User: I'm looking at a 94-residue minibinder against a DUF488 domain-containing protein from an Acidimicrobiia bacterium.

Target: MQVLFTIGHGTLSIDDLVRNLNAHGVRTVLDVRAQPHSSRAPDYNKSELEGELVAAGISYRWMGDHLGGRPIRAGEPAPIDDPDRLAAGITEATGLARGATSALLCAELDPTHCHRTTALAPRFEDAGFTVVHILADGSERTHQPTLGL

Starting design: MDYEFVIEALEGYNYELVSSKILENEDDDDDDAEPYLQLFFRHKDRPDNEIWVNVFEDDDPPSYWIYDTRDKDWFEKSPDDEEPVIASIERLAR

A model of the two together, with the target as the first chain:
């Protein structure tokens, strides 16, 4: 059984994020934010986050161009609303996740309010993963299928 | 103002500004949302040559995020001056 984790960064310190990732054996973070920038939490800007994760021995890949929940470029659909782009992104992300324990990263702490739940989790389940959400306190919640929960 | 040097640099490489739009970053609640300026440029003679620049004016210092079409990735520059941003633009524009 393969597990794919998800994690929302909110305003968690990088130390708390890393602690939660290490507690679940995560070795790769797949950043699915369309714009990997946070005005509220600038430590989560792409270069800062990548540097901190690499320093902690965790690999980083930005995948928002294929798996993002908002348009990358004005006037284009979000990647999750572009079937070919989404399918290519899922193929690459599942390949990475089979190679090393991985977590999808997005901004929202509550997984039910994030495209990781509505658009991405079902695709990873179809690829044979059990999806597990890491919550802000470090506890976990197995993803519930899309029954409005 | 803080982004006019971007426009001038790209015009020097025969790109023209096609659009300038305010977008909001975030996929959840309004408390995390922050507007940013997205500049879209297209080369006058090679219309498939496109460059996208996001400007986050409220960062300290302001940051310029340039989309690299070769790697499908954003390159972030938050310098104290304009030169590192211009150098990144020139690398893409050639």

How does it sit?

Model: The binder lays its strands and loops against a site made mostly of loops. Its Tyr36, Phe56, Trp65 and Trp74 cover the target's Gln35 to His37, its Trp52 meets target Arg73, and its Asp73 and Glu76 reach target Lys46 and Ser47. All structures and binding effects here are computed, with no experimental measurements behind them.

User: What does D31L/F56L do? Binder Asp31 is in a loop with no lasting contact, and Phe56 rests on target His37.

Model: It comes out behind in the prediction. Leu31 finds no partner and Leu56 still touches His37, but the binder shifts, losing hydrogen bonds from its Asn25, Glu34 and Asp59. Leucine may support the histidine less well than a flat ring.

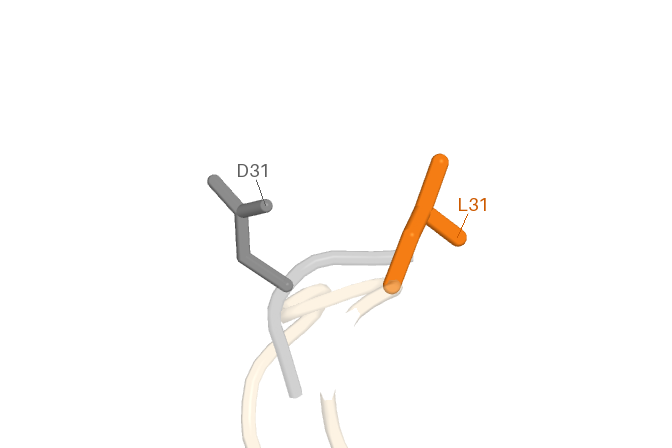
D31L, with the old binder overlaid on the new pose, old side chain gray and new orange; no target residue (blue in other close-ups) is near enough to draw. Each close-up shows one of several predicted models, with close polar atoms joined by dashes; the text follows the consensus of the predictions, so the two can differ.

User: And Y36L/F56Y on the starting design? Those strand residues lie against target Gln35 and His37.

Model: The pair is expected to reduce affinity. Both replacements keep their partners, yet the binder moves and its Asn25 and Glu34 again lose hydrogen bonds. Either mutation could be responsible.

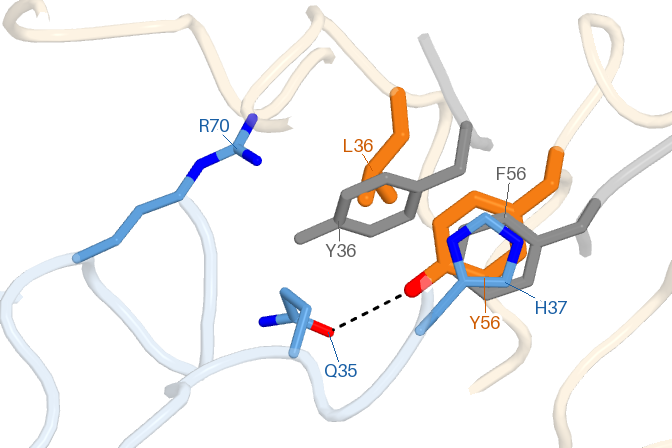
Y36L/F56Y with target Gln35, His37 and Arg70.

User: What about D28W/Q38N/W52D/F56H? Asp28 grazes target Ala107 and Glu108, Gln38 hydrogen-bonds to the backbone of Ile72 and Ala74, Trp52 lies on Arg73, and Phe56 on His37.

Model: It is predicted to be neutral. Trp28 reaches target Arg70, Asn38 keeps the Ala74 bond, Asp52 forms a salt bridge with Arg73, and His56 bonds to Gln35 and His37. Losses at binder Asn25, Glu34 and Tyr36 may offset these gains.

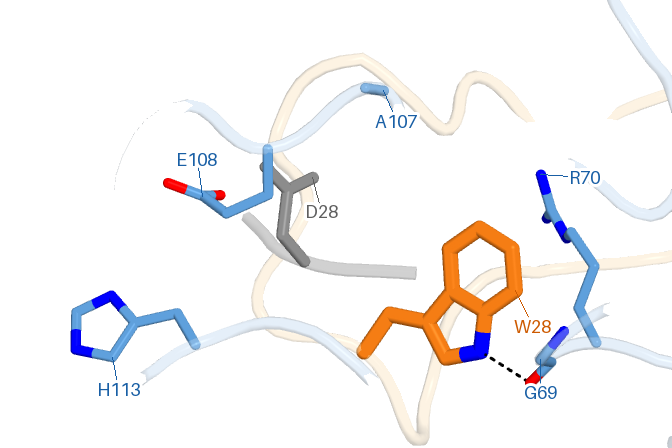
D28W with target Arg70, Ala107 and Glu108.

User: How about E26K/D28S? Glu26 only brushes target Arg70 and Ala107, and Asp28 is similarly peripheral.

Model: The calculation shows little change. Lys26 and Ser28 hardly touch the target either, which probably explains why even a charge reversal is tolerated.

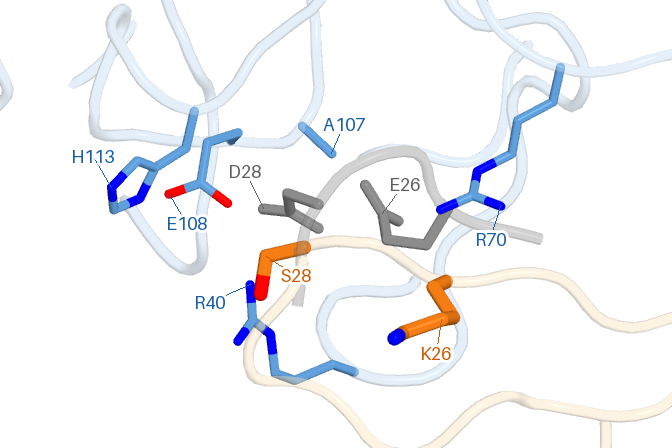
E26K/D28S with target Arg70, Ala107 and Glu108.

User: And K21N/D29A? Lys21 skims target Ala74, while Asp29 sits near the similarly charged Glu108.

Model: Predicted affinity stays about level, so the start remains the best design so far. Asn21 settles against Ala74 and Ala29 removes the like-charge pairing, but binder Glu34 loses its bond to target Ser39, perhaps cancelling any benefit.

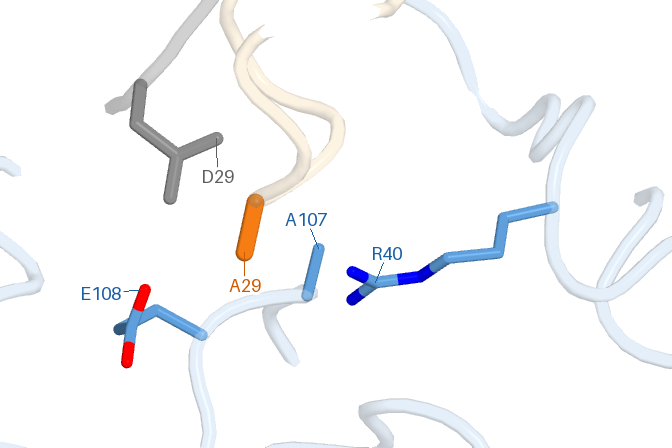
D29A with target Arg40, Ala107 and Glu108, the old binder overlaid on the new pose.

User: Consider E26D/W65M/W74M/E76D. Glu26 is marginal, and Trp65 covers target Pro36, His37, Asn45 and Lys46. Trp74 contacts Gln35, Pro36 and Trp62, and Glu76 bonds to Ser47.

Model: This is a predicted gain, and all four mutations carry forward. Both methionines touch target Pro36, and Met74 keeps Trp62. Asp76 bonds to Ser47 and the Lys46 backbone, while Asp26 meets Arg70. Binder Glu24 and Asp29 gain salt bridges to target arginines, though binder Asp73 loses its own. Slimmer side chains may allow a closer fit, but no single mutation can take the credit.

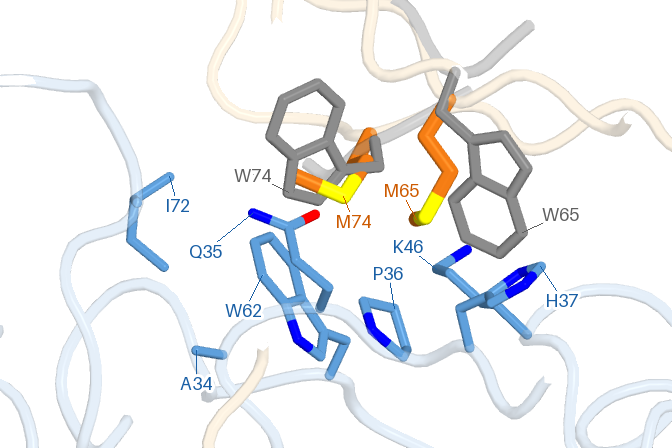
W65M/W74M with target Gln35, Pro36, His37 and Trp62.

User: From there, what about D28G/V55I? Asp28 lightly touches target Arg40, Ala107 and Glu108, and Val55 has no regular partner.

Model: It comes out ahead in the prediction and becomes the best design so far. Neither new residue makes much contact, but binder Asp27 now bonds to target Ser38 and the Ser39 backbone. Glycine's flexibility may help its neighbor reach them, although Ile55 could contribute indirectly.

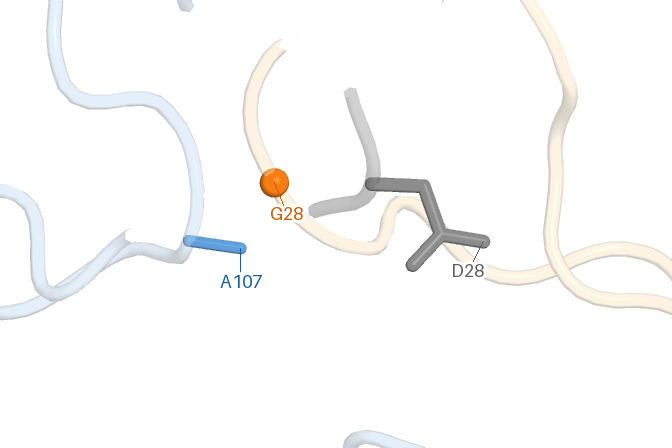
D28G with target Ala107.

User: What happens with E24K/M65R/Y67R/D76L? Glu24 pairs with target Arg70, Met65 rests on Gln35 and Pro36, Tyr67 grazes Gln35, Ile72 and Arg73, and Asp76 holds Lys46 and Ser47.

Model: The predicted loss is large. The binder shifts, Lys24, Arg67 and Leu76 have no stable partners, and Arg65 turns to target Ser39 and Pro42. Added positive charge probably suits this arginine-rich site poorly, and leucine cannot reproduce aspartate's side-chain hydrogen bonds.

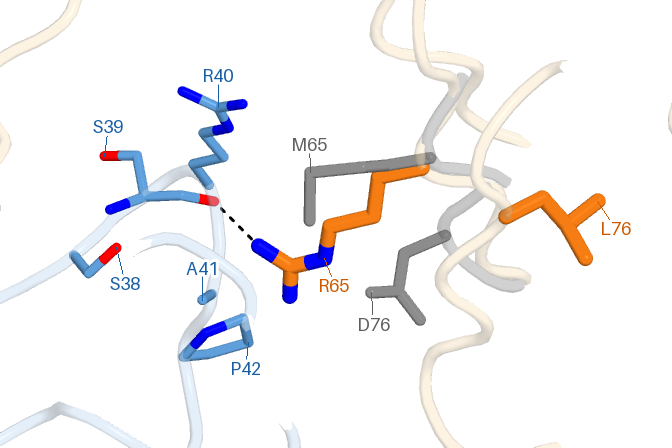
M65R/D76L with target Ser39, Arg40 and Pro42, the old binder overlaid on the new pose.

User: Back on the best design so far, what about E34P/F40A? Glu34 bonds to target His37 and Ser39, and Phe40 makes no consistent contact.

Model: The calculation favors it, so both are kept. Pro34 gives up those bonds, but target Arg73 now lies against binder Ala40 and Gln38 and pairs with binder Glu50. Removing the phenyl ring may make room for the arginine, and proline may stiffen its loop.

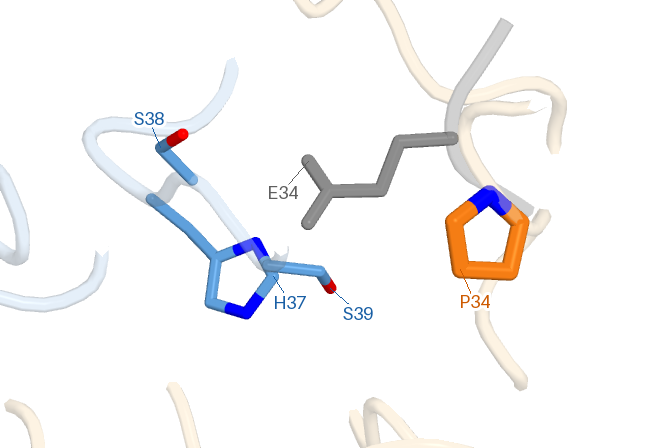
E34P with target His37, Ser38 and Ser39.

User: And D27E/Y36F? Asp27 bonds to target Ser38 and pairs with Arg40, and Tyr36 bonds to Gln35.

Model: The effect is predicted to be neutral, and neither is adopted. Glu27 instead bonds to the backbone of target Ala34 and Gly69, while Phe36 stays against Gln35 without a hydrogen bond. The longer acid seems to trade one foothold for another.

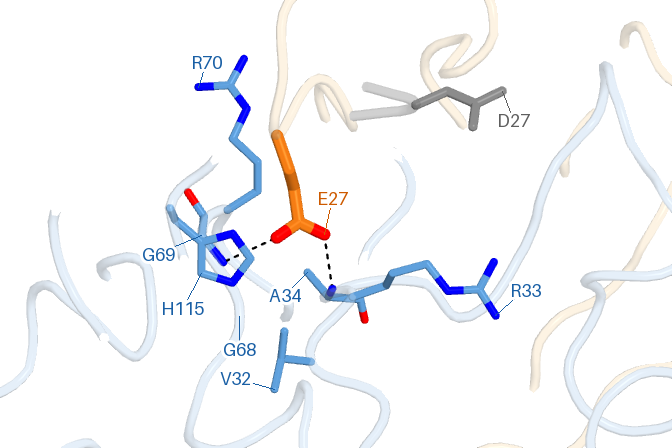
D27E with target Arg33, Ala34, Gly69 and Arg70.

User: What about Y67I/D76R? Tyr67 now rests on target Trp62 and bonds to Asp65, while Asp76 sits against Lys46 and Ser47.

Model: That is expected to reduce affinity sharply. Ile67 loses both partners, Arg76 scarcely reaches Ser47, and binder Asp73 loses its bridge to Lys46. Isoleucine lacks tyrosine's reach and hydroxyl, and arginine is probably a poor neighbor for the target's lysine.

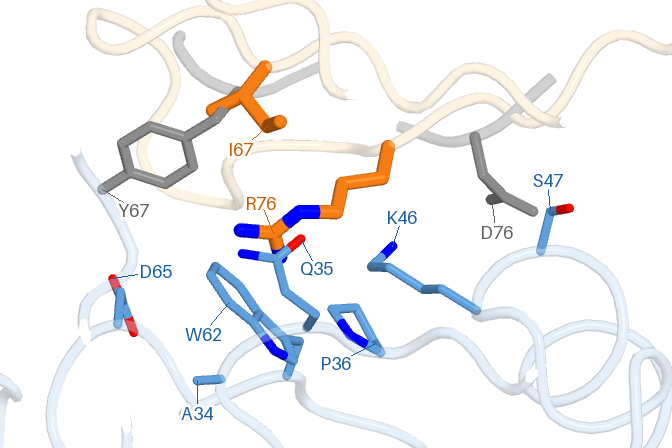
Y67I/D76R with target Lys46, Ser47, Trp62 and Asp65.

User: How does D27T/D59N fare? Asp27 holds target Ser38 and Arg40, and Asp59, in another loop, bonds to His37 and Ser39.

Model: It falls far behind in the prediction. The binder moves, and both replacements make only glancing contact. Asparagine is close to aspartate in shape, so charge or hydrogen-bond acceptance may matter, though the two mutations cannot be separated.

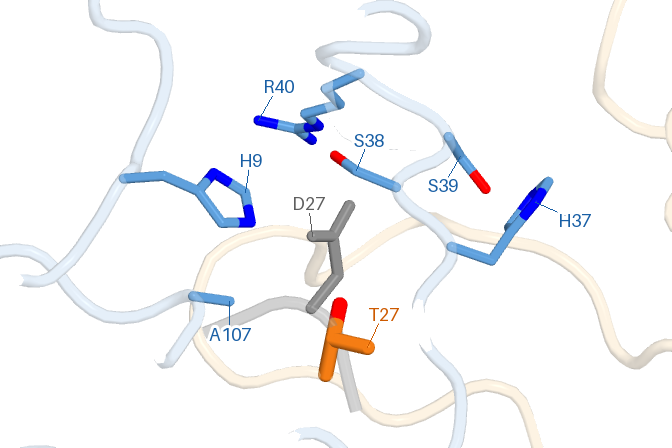
D27T with target His37, Ser38, Ser39 and Arg40.

User: And W52I/D59S? Trp52 spans target Ile72 and Arg73, and Asp59 has those same two bonds.

Model: The calculation strongly disfavors it. Ile52 keeps only Arg73, and Ser59 loses its hold, perhaps being too short. Since an earlier design tolerates Asp52, position 59 is a plausible culprit, though that aspartate supplies a salt bridge isoleucine cannot.

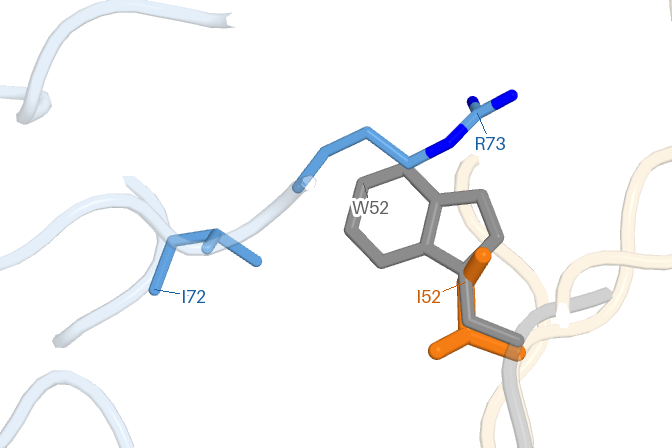
W52I with target Ile72 and Arg73.

User: What about Y67W/D73N? Tyr67 contacts target Trp62 and Asp65, and binder Asp73 pairs with target Lys46.

Model: It is predicted to be highly deleterious. Trp67 moves to target Ile72, and uncharged Asn73 has no lasting partner. Losing two neighboring anchors probably loosens this edge.

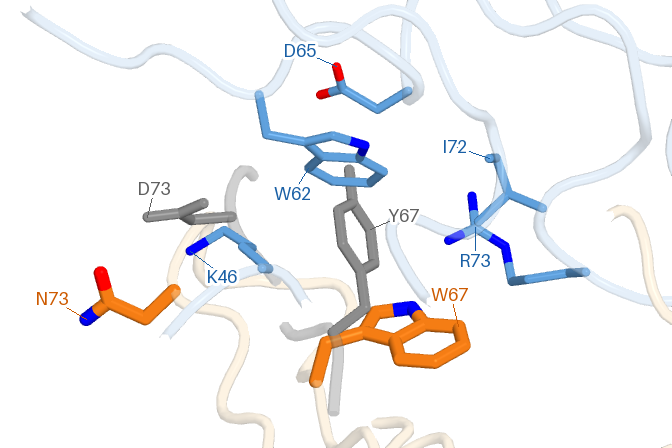
Y67W/D73N with target Lys46, Trp62, Asp65 and Ile72.

User: And D2N/Y3K/W52V/D59S? Asp2 and Tyr3 have no regular target contact, Trp52 covers target Ile72 and Arg73, and Asp59 bonds to His37 and Ser39.

Model: This brings a large predicted loss. Asn2 and Lys3 remain uninvolved, Val52 only brushes Arg73, and Ser59 again has no partner. The lost contacts at 52 and 59 are the likelier cause.

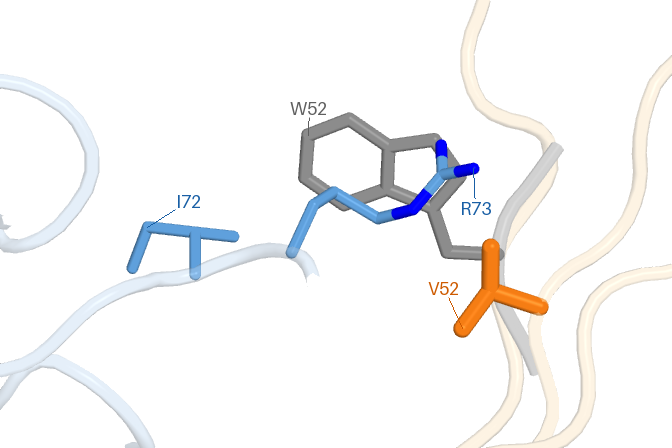
W52V with target Ile72 and Arg73.

User: Which design is best overall?

Model: The one carrying E26D/D28G/E34P/F40A/V55I/W65M/W74M/E76D. It comes out far ahead of the start in the prediction, with a confidently modelled interface.

Its sequence: MDYEFVIEALEGYNYELVSSKILENDDGDDDDAPPYLQLAFRHKDRPDNEIWVNIFEDDDPPSYMIYDTRDKDMFDKSPDDEEPVIASIERLAR

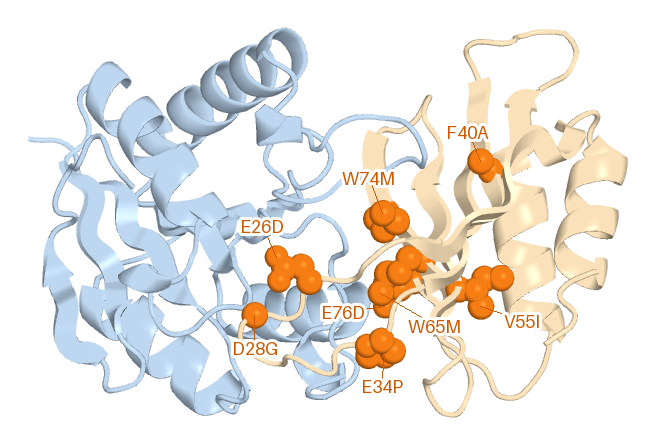
The whole final complex, target pale blue and binder pale orange, with side chains that differ from the start as orange spheres.

User: So what does this target want from a binder?

Model: The predictions favor well-placed acids: binder Asp27 at target Ser38 and Arg40, Asp59 at His37 and Ser39, Glu50 at Arg73, and Asp73 and Asp76 at Lys46 and Ser47. They also favor methionines at binder positions 65 and 74 over target Pro36, Tyr67 at target Trp62 and Asp65, and rings at binder positions 36, 52 and 56. Small residues at 28 and 40, and proline at 34, may help their neighbors engage.

The calculation disfavors designs that neutralize Asp59 or Asp73, replace Tyr67, put leucine or arginine at 76, or put a branched aliphatic residue at 52. Every design changes several residues, so these are preferences inferred from combinations.